Mutating a nanobody against a RelE/ParE family toxin

The target is a type II toxin-antitoxin system RelE/ParE family toxin from Alphaproteobacteria: MRRLIWSTDAIDDLGAIRSWIAETHPQAASRVATALVDAANSLVAFPNRGRPVRSGVRELTTVRPYVIRYVVLSDEVRIAFIRHTARRPES

The starting nanobody, numbered sequentially along its chain: QVQLVESGGGLVQAGGSLRLSCTASGYTFGIVLMAWYRQAPGKERELVAAIVISGIGNYADSVKGRFTISRDNTKNTVSLQMDSLKPEDTAVYYCNAMQQLSLSSPNRDFWGQGTQVTVSS

A model of the two together, with the target as the first chain:
């Protein structure tokens, strides 16, 4: 079993995303936040789902338009931050 | 504090199907991921499939297209439909549940006792 660790930055990012959407679309805000947490939870079982960025660092893009940046270590997965998909996705 | 009970294992011929079921009981709040693992004799235990609260499933490459994971959140039940079974699918299958009560809290794992699946050629 891998540990799942949310950085303080990632927790803050999730809250900011939820608050921003909730100003106009409160039900969508809840759905997006839940989807992001679900996506992160899946990485405990399938840590290689995201594309590699650099050694040990990966990005998961299954909850558009957001990118979850995470680090895979031997006994844990760390959620580093969540960002809105860049206008230029990595190639 | 979470108990997992599997059912549905047995003997089946190659090409056949089985459906495994696992129900979580006890303090089930915060179960955010349920999974099936398997262990064949002399091999390390391996992940087969996992499913998140929203019902999105993910699979090991060796079972994609043949196995389907599903869950019923109201009953805390996870199922694994196994089709087109092969002798190499023979293993003890274990139910697993991951509980996380908050994002800043450590996650905990719970395991069932396992159910034998035997696929004869």

All structures and binding effects here are computed, not measured.

Round 1. With L33F, L103Y and S104A in place, predicted binding falls sharply. Originally, CDR3 residue L103 rests against target W6 and I11, while S104 and CDR1 residue L33 only graze the toxin. The mutant has no reliable pose. The larger rings may crowd the interface, but their effects cannot be separated. The starting design remains the baseline.

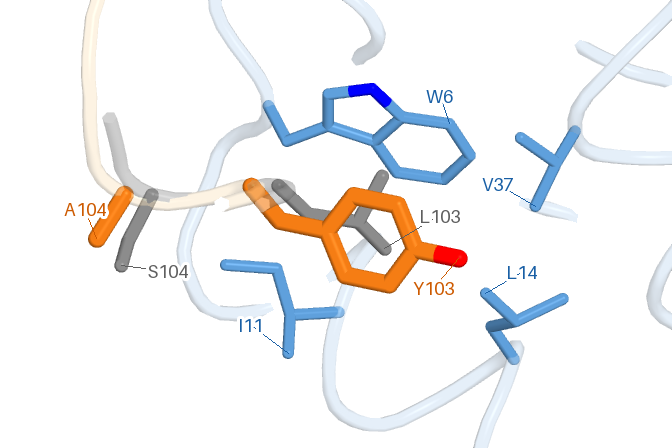
L103Y and S104A near target W6, I11, L14 and V37, with old side chains gray, new ones orange and target residues blue. Throughout, dashed lines are the polar contacts of just the one model drawn; the discussion ignores those that don't recur across predictions.

Round 2. The L33S, I53R and D109Y mutant is classed as affinity-enhancing in the prediction. In CDR3, D109 touches only target M1, whereas Y109 packs against M1 and R2 and hydrogen-bonds to the R2 backbone. Binder W111 also gains target M1, and binder V52 gains target N41. S33 has no stable contact, and R53 in CDR2 skims target D38 as isoleucine did. The tyrosine is a plausible contributor, though not isolated. All three mutations enter the baseline.

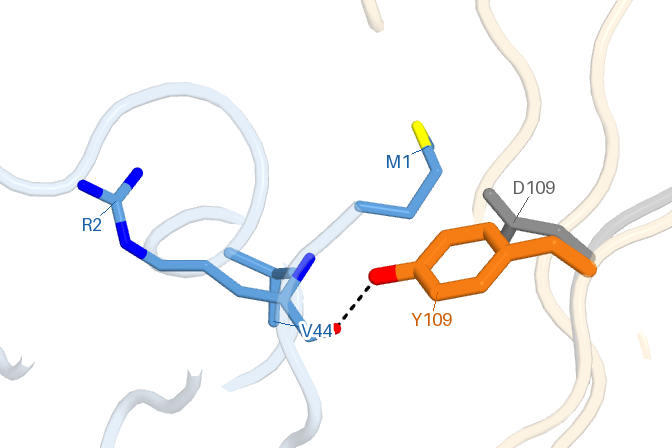
D109Y beside target M1, R2 and V44.

Round 3. Under V32G, S54K and Y109K, computed affinity moves far downward. In the baseline, V32 leans on target N41, CDR2 residue S54 hydrogen-bonds to target D38, and Y109 covers the toxin's N-terminus. The mutant cannot be placed confidently, so nothing shows that K54 pairs with the acidic D38. The baseline stands.

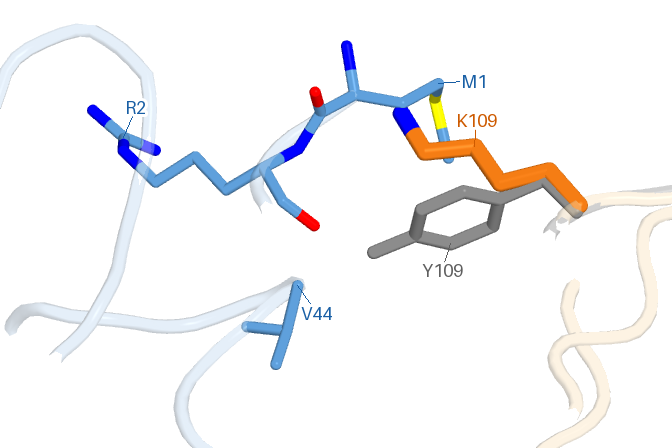
Y109K laid onto the earlier design's pose, near target M1, R2 and V44.

Round 4. P106G and Y109K likely make a much poorer binder than the baseline and are dropped. P106 has no lasting target contact, but replacing proline with glycine could loosen CDR3. Lysine trades the ring lying on target M1 and R2 for a positive charge near an arginine-rich terminus. With no dependable pose, both explanations remain inferences.

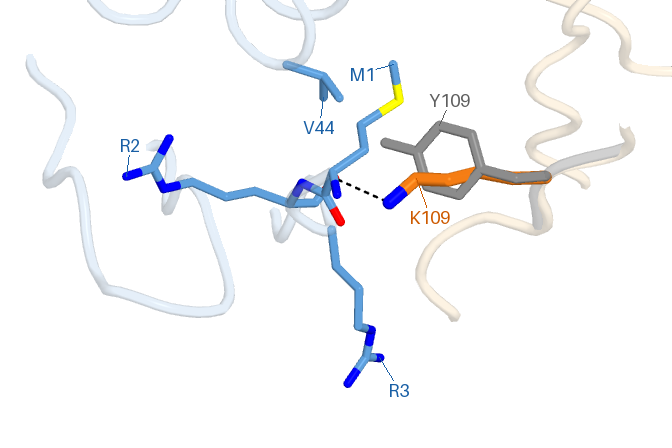
Y109K beside target M1, R2, R3 and V44.

Round 5. The binder carrying V52N and N107M is predicted to underperform the baseline badly. V52 in CDR2 packs against target D38, N41 and S42, while N107 in CDR3 hydrogen-bonds to the backbone of target R2 and L4. Methionine lacks the amide suited to that strand, and asparagine makes position 52 polar. No convincing pose emerges, and neither mutation is kept.

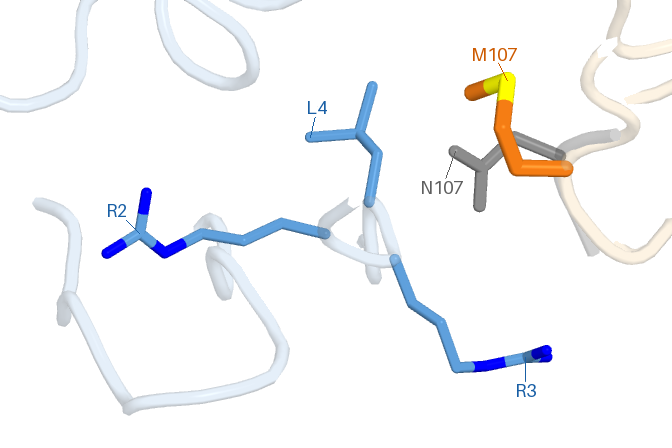
N107M laid onto the earlier design's pose, near target R2, R3 and L4.

Round 6. The S33L, Q99R and Y109D combination hurts modelled binding and is discarded. D109 retains target M1 but gives up R2, including the backbone hydrogen bond. Binder W111, N107 and V52 lose packing on target M1, L4 and N41, respectively, although binder M98 picks up M1. L33 brushes the target helix, and position 99 in CDR3 makes no steady contact with either side chain. The losses fit a useful role for Y109.

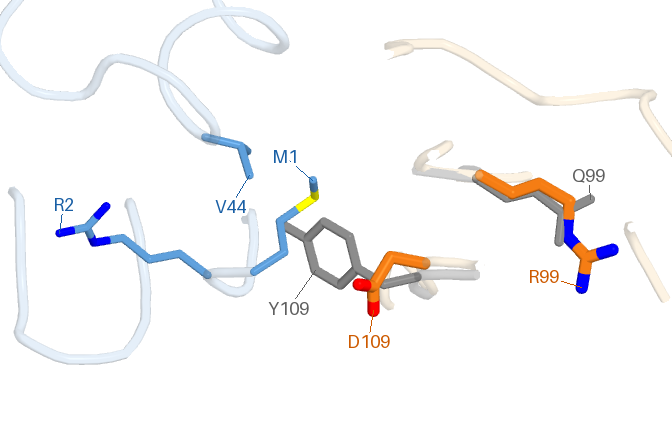
Y109D and Q99R near target M1, R2 and V44.

Round 7. With P106V, N107D and Y109R in place, predicted binding drops steeply, and the baseline stays. Aspartate cannot donate side-chain hydrogen bonds to the target R2 and L4 backbone as N107 can, and arginine replaces the ring on target M1 and R2. Valine may also reshape the loop. The pose is too uncertain to test these ideas.

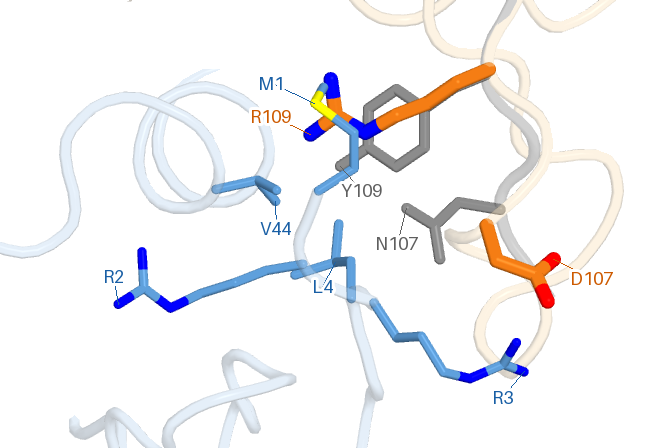
N107D and Y109R laid onto the earlier design's pose, near target M1, R2, R3, L4 and V44.

Round 8. The A50I and Y59F mutant is predicted to be strongly affinity-reducing and is set aside. In CDR2, A50 sits against target F46, and I50 reaches A45 as well. Position 59 only grazes F46 with either ring, while binder V52 loses target N41. The contacts hardly explain so large a drop, though isoleucine may be too bulky here.

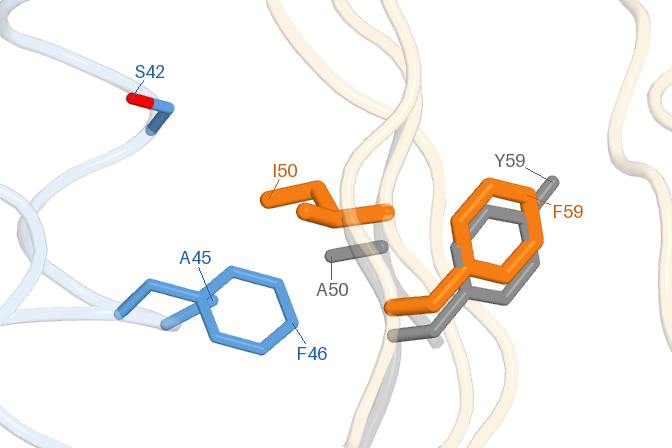
A50I and Y59F near target S42, A45 and F46.

Round 9. Under L103S and Y109K, expected affinity moves sharply downward. Baseline L103 fills a hydrophobic patch formed by target W6, I11 and V37, which a small, polar serine would probably leave exposed. The ring on target M1 and R2 disappears too, so serine cannot be blamed alone. No trustworthy pose results, and the baseline holds.

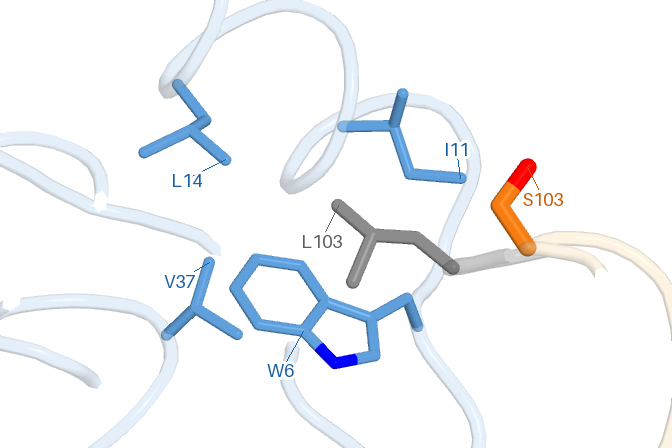
L103S laid onto the earlier design's pose, near target W6, I11, L14 and V37.

Round 10. L103F, S104R and Y109N likely give a far weaker binder and are not retained. F103 keeps leucine's contacts and adds target L14, and R104 packs on target I11, which serine only skimmed. However, N109 holds only target M1, and both it and binder N107 lack the baseline's hydrogen bonding to the target R2 backbone. The extra packing may not compensate for a looser hold on the terminus.

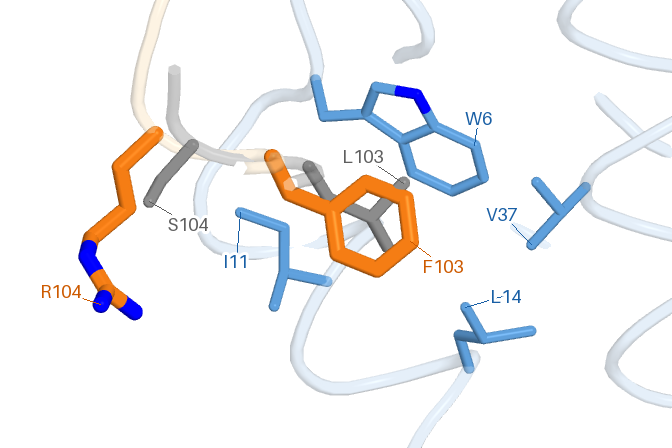
L103F and S104R near target W6, I11, L14 and V37.

Round 11. Carrying S54N and N58S, the binder falls well short of the baseline in the prediction. N54 touches target D38 without serine's hydrogen bonds. Also in CDR2, S58 keeps target F46 but loses the packing and hydrogen bond that N58 makes with target R49. Binder R53 gains a salt bridge to D38, apparently too little in exchange. Both mutations are dropped.

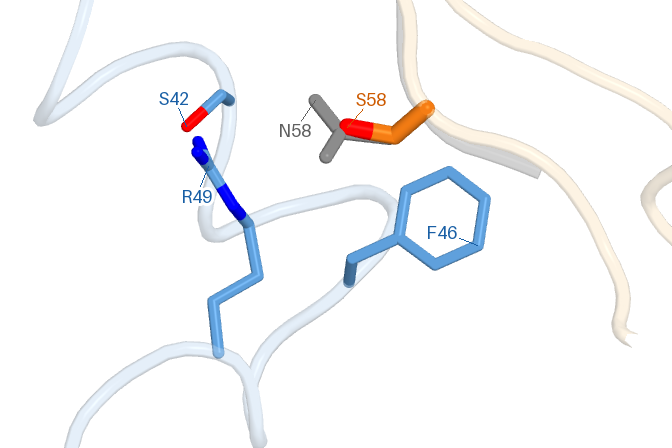
N58S near target S42, F46 and R49.

Round 12. The R53M, S54G and N96D combination greatly hurts computed binding, leaving the baseline unchanged. Glycine removes the hydroxyl that S54 offers target D38, and methionine removes a nearby positive charge. N96 in CDR3 only brushes target M1 in the baseline. The mutant's placement is unreliable, so the cause stays open.

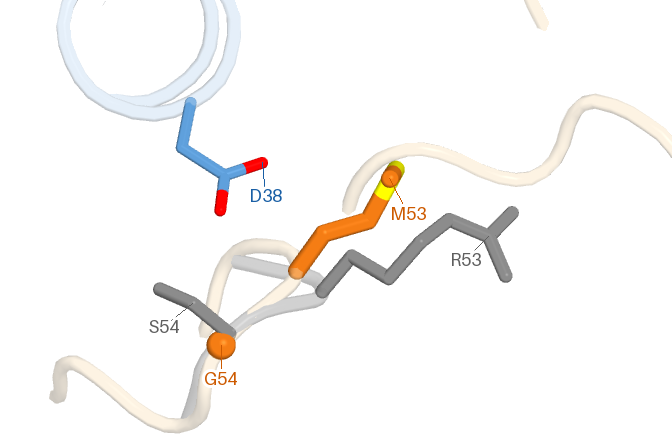
S54G and R53M laid onto the earlier design's pose, near target D38.

Round 13. With V32T and S33L in place, predicted binding rises. T32 packs on target N41 as valine did, and L33 lightly touches target N41, S42, V44 and A45, where serine had no steady contact. Binder V52 loses N41, and binder N58 loses its hydrogen bond to target R49. Threonine may suit its polar neighbor, but the contacts do not clearly explain the gain. Both mutations join the baseline.

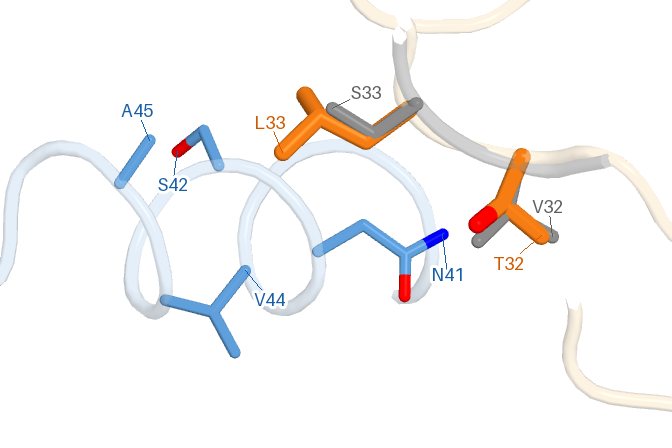
V32T and S33L near target N41, S42, V44 and A45.

Round 14. The V52P, N96M and Y109M mutant is classed as strongly affinity-reducing by computation and is discarded. P52 keeps target D38 but loses S42, and M96 loses a faint contact with target M1. M109 packs on target M1 and V44 but releases R2. Binder N107 also loses its hydrogen bond to R2, and binder N58 leaves target R49. Hydrophobic bulk alone seems a poor substitute for tyrosine, though proline may share the blame.

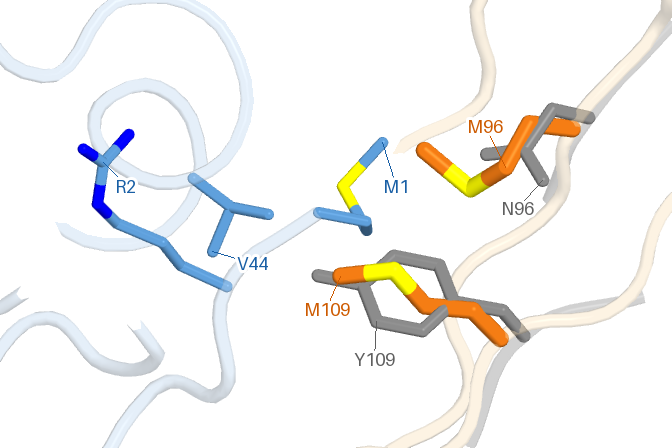
Y109M and N96M near target M1, R2 and V44.

Round 15. Under T32R and L33Y, modelled affinity moves downward, and the baseline stays. R32 still packs on target N41. Y33 exchanges leucine's light, broad contact for packing on target V44, which binder M98 then loses. The larger CDR1 side chains may displace an existing contact instead of extending the interface.

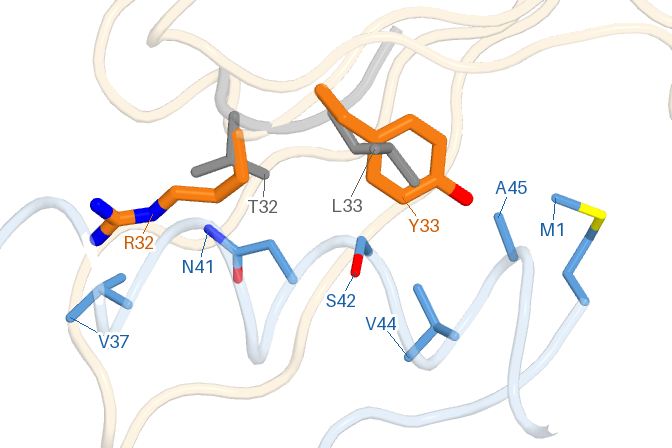
L33Y and T32R near target M1, V37, N41, S42, V44 and A45.

Round 16. T32L, Y59L and L103S likely make a much poorer binder and are dropped. They alter the side chain on target N41, remove a ring grazing target F46, and shrink the leucine on target W6, I11 and V37. No credible pose is found. Lost hydrophobic packing is a reasonable suspect, but again L103S is not tested alone.

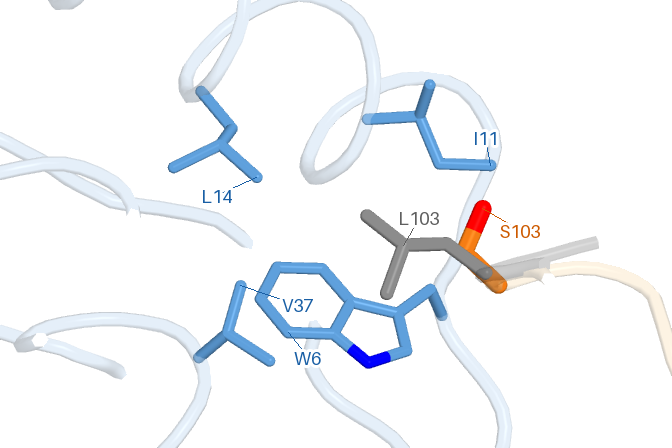
L103S near target W6, I11, L14 and V37.

The best design is the round 13 baseline, with a confidently modelled interface and far better predicted binding than the start. It carries V32T, I53R and D109Y, with leucine restored at position 33: QVQLVESGGGLVQAGGSLRLSCTASGYTFGITLMAWYRQAPGKERELVAAIVRSGIGNYADSVKGRFTISRDNTKNTVSLQMDSLKPEDTAVYYCNAMQQLSLSSPNRYFWGQGTQVTVSS

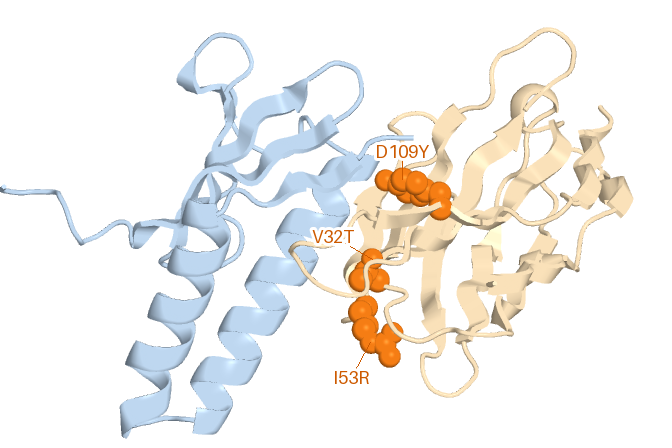
The final complex, with the target pale blue, the binder pale orange and side chains that differ from the start as orange spheres.

The predictions favor a binder that holds both the toxin's N-terminus and its helical face. At the terminus, they favor tyrosine at binder position 109 against target M1 and R2, framework Y37 and W111 around M1, and an amide at 107 bonding to the R2 and L4 backbone. Binder L103 supplies hydrophobic packing on target W6, I11 and V37, as binder M98 does by target V44.

Along the helix, the favored binder residues are a compact threonine at 32 against target N41, valine at 52 against D38 and S42, and serine at 54 hydrogen-bonding to D38. Framework L47, a small A50 and N58 surround target F46, with N58 also reaching target R49.

The predictions argue against replacing Y109 with charged or non-aromatic residues, shrinking L103, disturbing the hydrogen bonds of S54 and N107, or adding bulk at 32, 33 and 50. Because mutations always come in groups, these preferences remain inferences, and added contacts alone do not ensure better predicted binding.